The starting design was a nanobody modelled against an MmcQ/YjbR family DNA-binding protein from Cellulosilyticum. Every structure and outcome described here came from computer prediction, and none was measured at the bench.

Target sequence: MIPREAIKEFCLTLPGAYLDYPFDEEWQALRIRENHKSFAFIFKHQGKLYVNVKCEPLKAQFLREMYLQIIPGYHMNKKHWNSIVVDEDLSEGLLWQLIKESHELVYPKKKVKKNE

Starting nanobody: QVQLVESGGGLVQAGGSLRLSCAASGFTISTYTAHWYRQAPGKEREWVAAISSSGGFTHYADSVKGRFTISRDNAKNTVYLQMNSLKPEDTAVYYCNVVDSAGRSYDDAYWGQGTQVTVSA

The predicted pose of the binder on its target:
Amino acid sequence: MIPREAIKEFCLTLPGAYLDYPFDEEWQALRIRENHKSFAFIFKHQGKLYVNVKCEPLKAQFLREMYLQIIPGYHMNKKHWNSIVVDEDLSEGLLWQLIKESHELVYPKKKVKKNE
Amino acid sequence: QVQLVESGGGLVQAGGSLRLSCAASGFTISTYTAHWYRQAPGKEREWVAAISSSGGFTHYADSVKGRFTISRDNAKNTVYLQMNSLKPEDTAVYYCNVVDSAGRSYDDAYWGQGTQVTVSA
């Protein structure tokens, strides 16, 4: 089973990532310094470890159909967010991929320079 | 006093190598995630590479992948960026940035003052 500490360490290696606690010490928010938006939340609920990630709506629905560990985002906009149950059967590769994709969706878009 | 100091920059010809160092003083770097950023004149600051506090995870920007290697020596309180096969496009001021991975609230992020890297054609 992937430990909370490893998930946190992975998240913090993504560009601009920092750790925040928006509610209490249980809910770890992984945010981007450049815009202060969250790309992941790590928390325990009823003895289970969860990671909330942002996902493209159609892909989010597809993932929920494909994986038992992936459910509609807990305490989040369910169109754009999934919750990942970190159980013994969850692939590390899948988790890292989904976190990286969430970070890419949230990270500030590169702006085209203005004429001025 | 808490401080990060980058060193190892300089002038090098294209295809050459440099090793940057980021030394921490006034605090222990072992619980911090380390990042390298760079900023060329007239451009926005660009993320380059990162290494987790344990060293177990590393990430690189596509523009440097395969050429740059980030590493750390927690006993020396120092993070490194080995830069090989340097290109003129790598010319920038390079900054070290560290972020607390110990789970404390609020920003314990520290930045160095930067070291200049200039790659001539």

Residues are numbered sequentially along each chain, without an antibody numbering scheme.

The nanobody sat against a target helix and the loop and strand following it. In CDR1, Thr33 rested on the target's Leu12 and Thr13, while His35 met Thr13 and hydrogen-bonded to the Leu12 backbone. In CDR2, Ser52 and Ser54 hydrogen-bonded to the target's Glu9, Ala50 and His59 flanked Thr13, and Phe57 covered Ala6, Glu9, Phe10 and Trp96. Framework residues Tyr37 and Trp47 met the target's loop at Gly16 and Pro15, respectively. In CDR3, Val99 lay against the target's Tyr18, and the Ser101 backbone hydrogen-bonded to Lys8.

## Trial 1: A102L

A102L, in CDR3, was predicted to be severely damaging. The binder's Ala102 had only grazed the target's Lys8, whereas leucine settled against Phe23, Trp27 and Met76, with the nanobody in a different pose. The hydrophobic side chain may have favored a competing patch at the expense of the original fit.

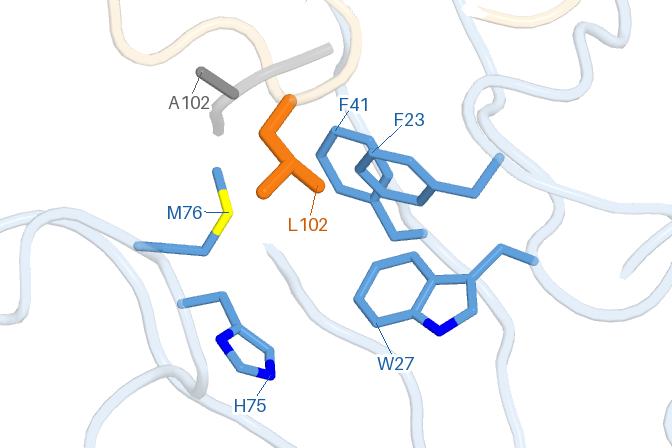
A102L near the target's Phe23, Trp27 and Met76, with the old binder laid onto the new pose (old side chain gray, new one orange, target residues blue). Each close-up shows one of several predicted models, with close polar atoms joined by dashes; only those that persist from model to model count as bonds in the text.

## Trial 2: S52D

With S52D in CDR2, computed binding fell steeply. The binder's Ser52 had lain against the target's Glu9 and hydrogen-bonded to it, but the variant could not be placed reliably. Aspartate probably both removed a hydrogen-bond donor and set one negative charge against another.

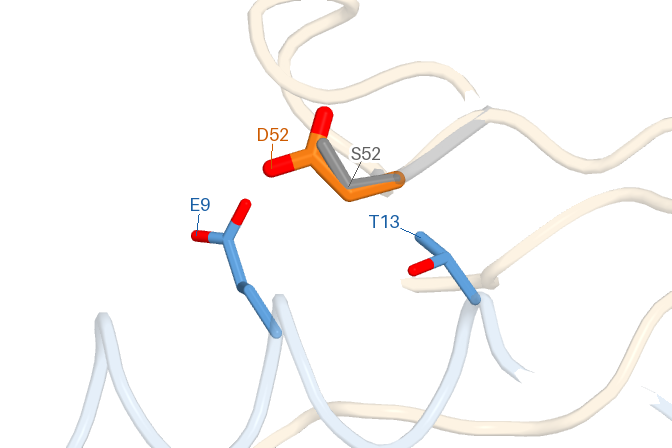
S52D overlaid on the earlier pose, beside the target's Glu9 and Thr13.

## Trial 3: S105P

The CDR3 edit S105P was expected to hurt badly. The binder's Ser105 had made no lasting contact with the target, yet proline left the docking uncertain. Lost contacts cannot explain this, though proline's ring may have restricted the loop to an unsuitable shape.

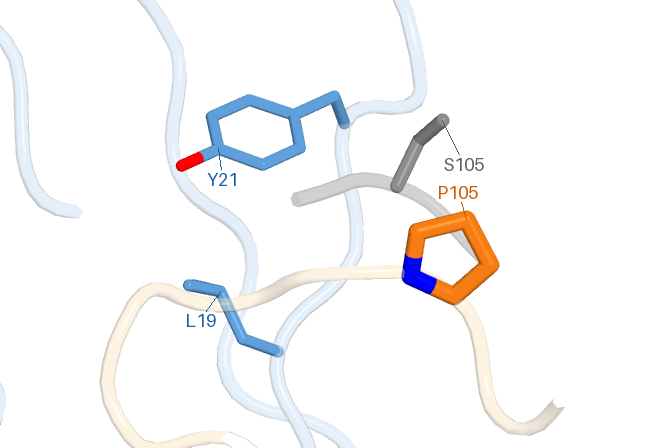
S105P overlaid on the earlier pose, with the target's Leu19 and Tyr21.

## Trial 4: D107P

D107P, also in CDR3, was predicted to be advantageous and was carried forward in the new best design so far. Neither aspartate nor proline touched the target consistently, so the contacts offered no explanation. Proline may have steadied a useful loop shape here, or removing the negative charge may have mattered.

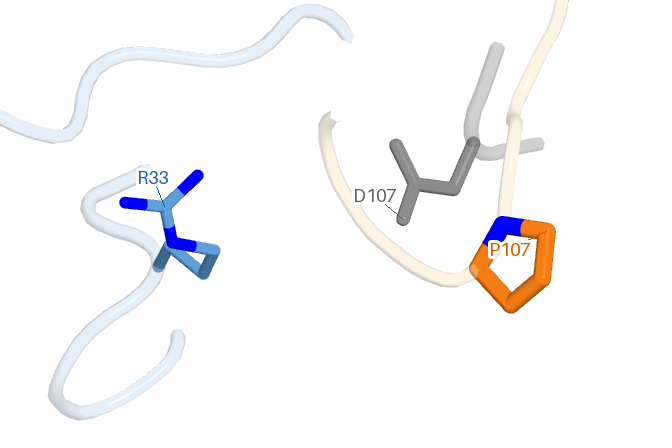
D107P, shown with the target's Arg33.

## Trial 5: S53I and S105W

Pairing S53I in CDR2 with S105W in CDR3 sent computed binding far below that of the best design so far. Isoleucine, like serine, only brushed the target's Glu9, and tryptophan lost the faint touch that Ser105 now had with Leu19. The binder's Phe57 also came away from the target's Ala6. The added bulk found nothing new to grip, though neither edit could be blamed alone.

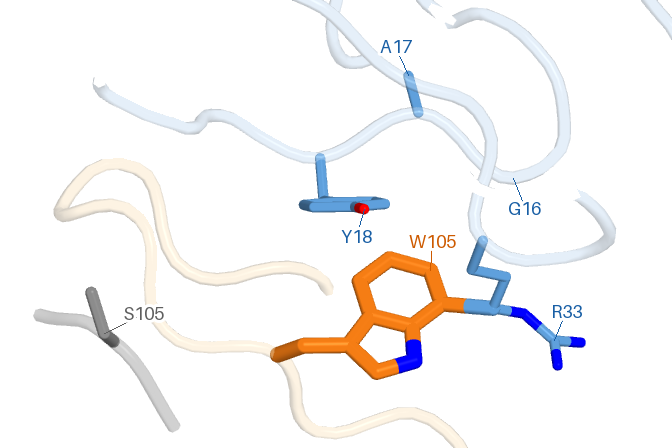
S105W with the target's Gly16, Ala17, Tyr18 and Arg33, the old binder laid onto the new pose.

## Trial 6: G103K and R104L

Together, the CDR3 edits G103K and R104L were predicted to be highly damaging. The binder's position 103 still skimmed the target's Leu19 and Tyr21, while position 104 traded a light touch on Leu19 for one on Tyr21. Such small shifts hardly explained the outcome, but the loop may have needed glycine's flexibility.

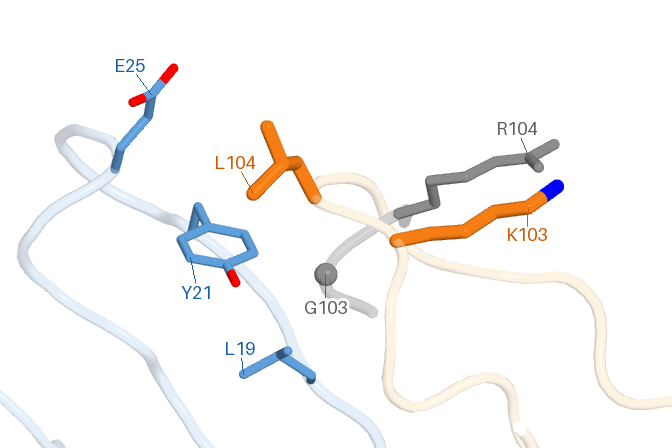
G103K and R104L near the target's Leu19, Tyr21 and Glu25.

## Trial 7: H35G and H59I

H35G in CDR1 and H59I in CDR2 were jointly expected to hurt a great deal, and no dependable pose emerged. Both binder histidines had pressed against the target's Thr13, with His35 hydrogen-bonding to the Leu12 backbone and His59 to Thr13, while His59 also met Phe10. Neither replacement has a side chain able to form such bonds, which plausibly loosened the hold on the helix.

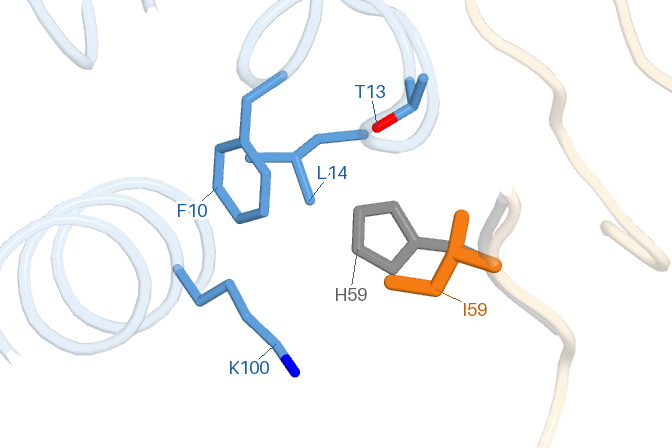
H59I overlaid on the earlier pose, near the target's Phe10, Thr13 and Leu14.

## Trial 8: T33I

Computed binding dropped sharply with T33I in CDR1. Isoleucine kept threonine's contacts with the target's Leu12 and Thr13, but the binder's Ser52 and Ser54 lost hydrogen bonds to Glu9. Its Ser53 bonded to Glu9 instead, and Asn97 gained a bond to the target's Arg33. The larger side chain seemingly nudged CDR2 out of register, and the new bonds did not compensate.

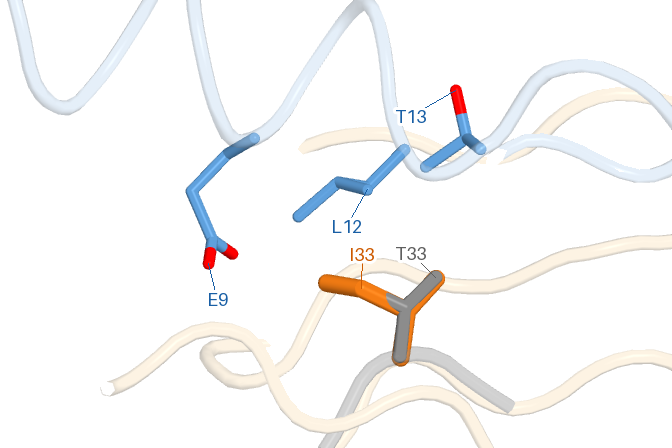
T33I beside the target's Glu9, Leu12 and Thr13.

## Trial 9: H35Y

H35Y, in CDR1, was predicted to be very damaging. Tyrosine kept the hydrogen bond to the target's Leu12 backbone and added one to the Ala17 backbone, while the binder's Asn97 bonded to the target's Arg33. However, histidine's close fit against Thr13 disappeared. Since glycine had also fared poorly here, albeit with a second edit, histidine's size and shape may have mattered more than extra hydrogen bonds.

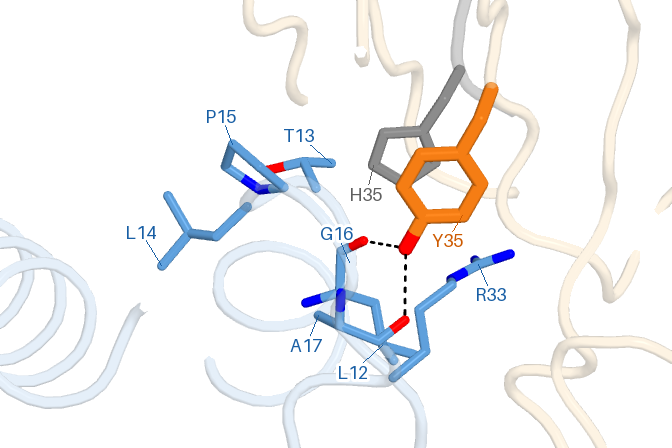
H35Y with the target's Leu12, Thr13, Ala17 and Arg33.

## Trial 10: A50S and S101L

Combining A50S in CDR2 with S101L in CDR3 was expected to hurt severely. The binder's Ala50 had nestled against the target's Thr13, and its Ser101 backbone had hydrogen-bonded to Lys8, but the variant had no trustworthy placement. A hydroxyl might have been awkward in the first spot, or leucine too large in the second.

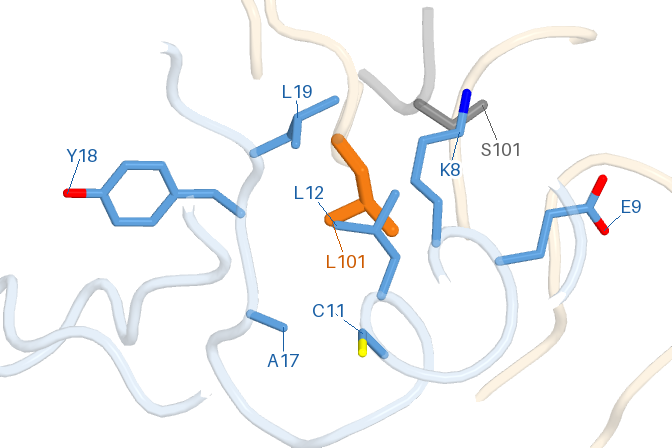
S101L overlaid on the earlier pose, near the target's Lys8, Leu12 and Leu19.

## Trial 11: F57H and S105D

With F57H in CDR2 and S105D in CDR3, computed binding went down heavily, and the pose became unreliable. The binder's Phe57 had covered the target's Ala6, Glu9, Phe10 and Trp96, a largely nonpolar patch that probably suited histidine less well. Ser105 had merely brushed the target's Leu19, but it had proved sensitive before, so either edit could have been responsible.

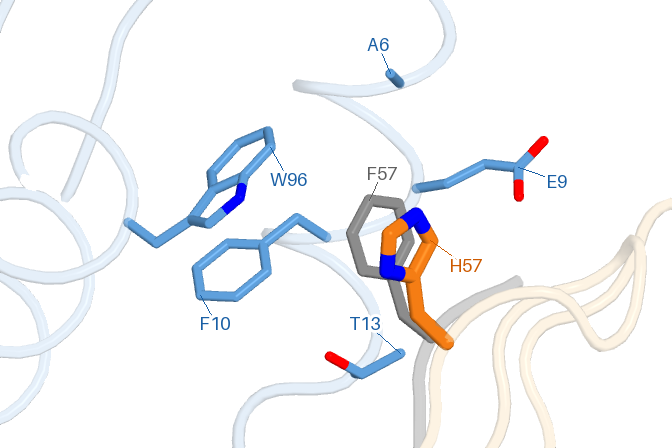
F57H overlaid on the earlier pose, with the target's Ala6, Glu9, Phe10 and Trp96.

## Trial 12: T33F and G103F

T33F in CDR1 plus G103F in CDR3 was predicted to be strongly damaging, with no convincing docking. The binder's Thr33 had fitted against the target's Leu12 and Thr13, while Gly103 had skimmed Leu19 and Tyr21. Crowding at position 33 would agree with the isoleucine result, although losing the glycine may also have contributed.

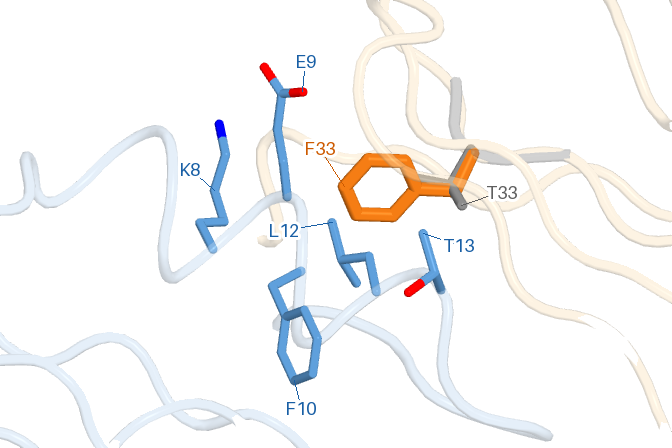
T33F overlaid on the earlier pose, near the target's Glu9, Leu12 and Thr13.

## Trial 13: A50L and S53K

The CDR2 pair A50L and S53K was expected to hurt considerably, and the nanobody's position was left in doubt. Its Ala50 had sat against the target's Thr13, and Ser53 had just reached Glu9. Lysine might have complemented that glutamate, but leucine may have overfilled alanine's space. The two effects could not be separated.

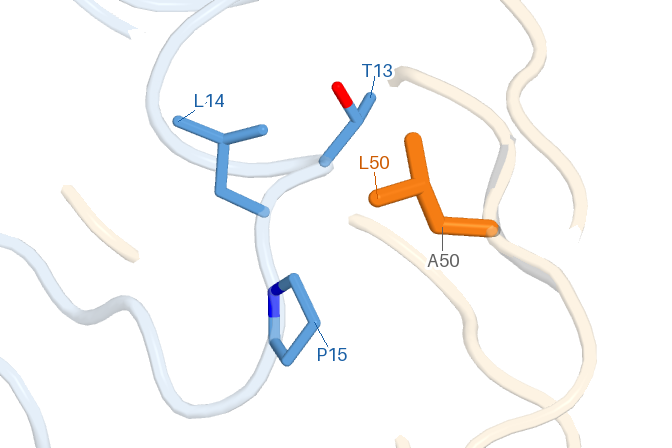
A50L overlaid on the earlier pose, beside the target's Thr13, Leu14 and Pro15.

## Trial 14: A102R and A109G

With A102R and A109G in CDR3, computed binding went up, and both joined Pro107 in the best design so far. Where Ala102 had grazed the target's Lys8, Arg102 hydrogen-bonded through its backbone to Tyr21. Gly109 gave up alanine's faint contact with the target's Arg33, but the binder's Tyr37 and Asn97 now hydrogen-bonded to that arginine, and Pro107 rested on the target's Tyr18. This suggested that CDR3 had resettled, though neither edit could take the credit alone.

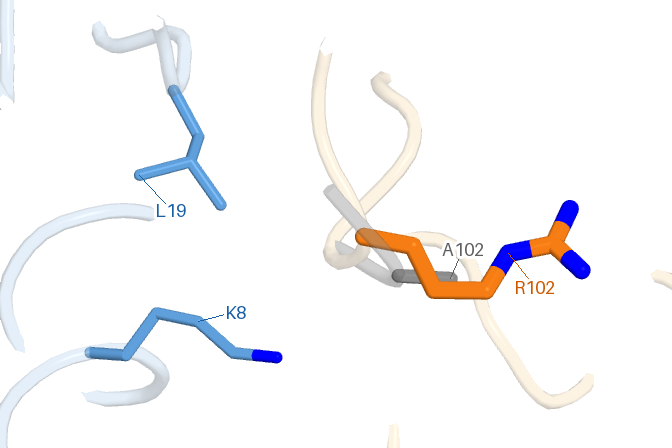
A102R near the target's Lys8 and Leu19.

## Trial 15: S52D and D108L

S52D in CDR2, now combined with D108L in CDR3, was predicted to be deeply damaging and yielded no credible pose. The binder's Ser52 had hydrogen-bonded to the target's Glu9, and its Asp108 backbone to Arg33. Repulsion from Glu9 was again a likely cause, and because S52D had been so costly alone, little could be learned about D108L.

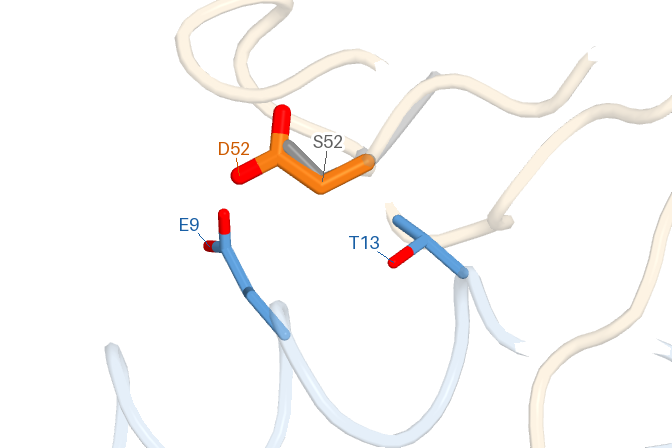
S52D overlaid on the earlier pose, with the target's Glu9 and Thr13.

## Trial 16: R102S

R102S, in CDR3, was predicted to be tolerated, scarcely differing from the best design so far, which kept its arginine. Serine lost the backbone bond to the target's Tyr21 and only brushed Lys8. Meanwhile, the binder's Arg104 formed a salt bridge with the target's Asp20, Ser105 leaned on Tyr18, and His59 closed against Thr13. Arginine's side chain therefore seemed dispensable, perhaps because the loop could find alternative contacts.

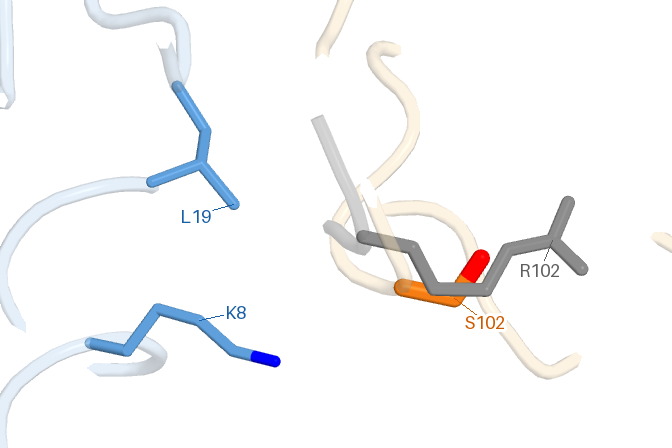
R102S beside the target's Lys8 and Leu19.

## The final design

The best design overall came from trial 14 and carried A102R, D107P and A109G. Its predicted binding exceeded that of the start, and its interface was modelled with confidence.

Final nanobody: QVQLVESGGGLVQAGGSLRLSCAASGFTISTYTAHWYRQAPGKEREWVAAISSSGGFTHYADSVKGRFTISRDNAKNTVYLQMNSLKPEDTAVYYCNVVDSRGRSYPDGYWGQGTQVTVSA

It retained the grip on the helix. In addition, its Arg104 lay against the target's Tyr21, Pro107 met Tyr18 and His36, and framework Glu44 formed a salt bridge with Lys110.

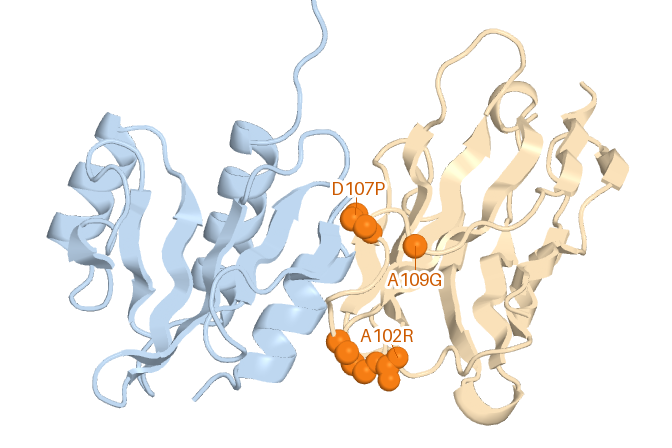
The whole final complex, with the target pale blue, the binder pale orange and side chains that differ from the start as orange spheres.

## What this target wants

The predictions favored a close, undisturbed fit around the target's Glu9, Leu12 and Thr13. On the binder, that meant a compact threonine at 33, histidine at 35, and neutral hydrogen-bond donors at 52 and 54. Ala50, aromatic Phe57 and hydrogen-bonding His59 also appeared worth keeping, though they were changed only in pairs of edits. Trp47 and Val99, never edited, supplied nonpolar contact with the target's Pro15 and Tyr18.

The predicted gains came from CDR3, with proline at 107 and then glycine at 109 alongside arginine at 102, where serine served about as well. In the final model, the binder's Tyr37, Asn97 and Asp108 backbone hydrogen-bonded to the target's Arg33.

The predictions argued against a negative charge facing the target's Glu9, larger side chains at binder positions 33 and 35, leucine at 102 and proline at 105. Replacing Gly103 also looked risky, although it was never tested alone.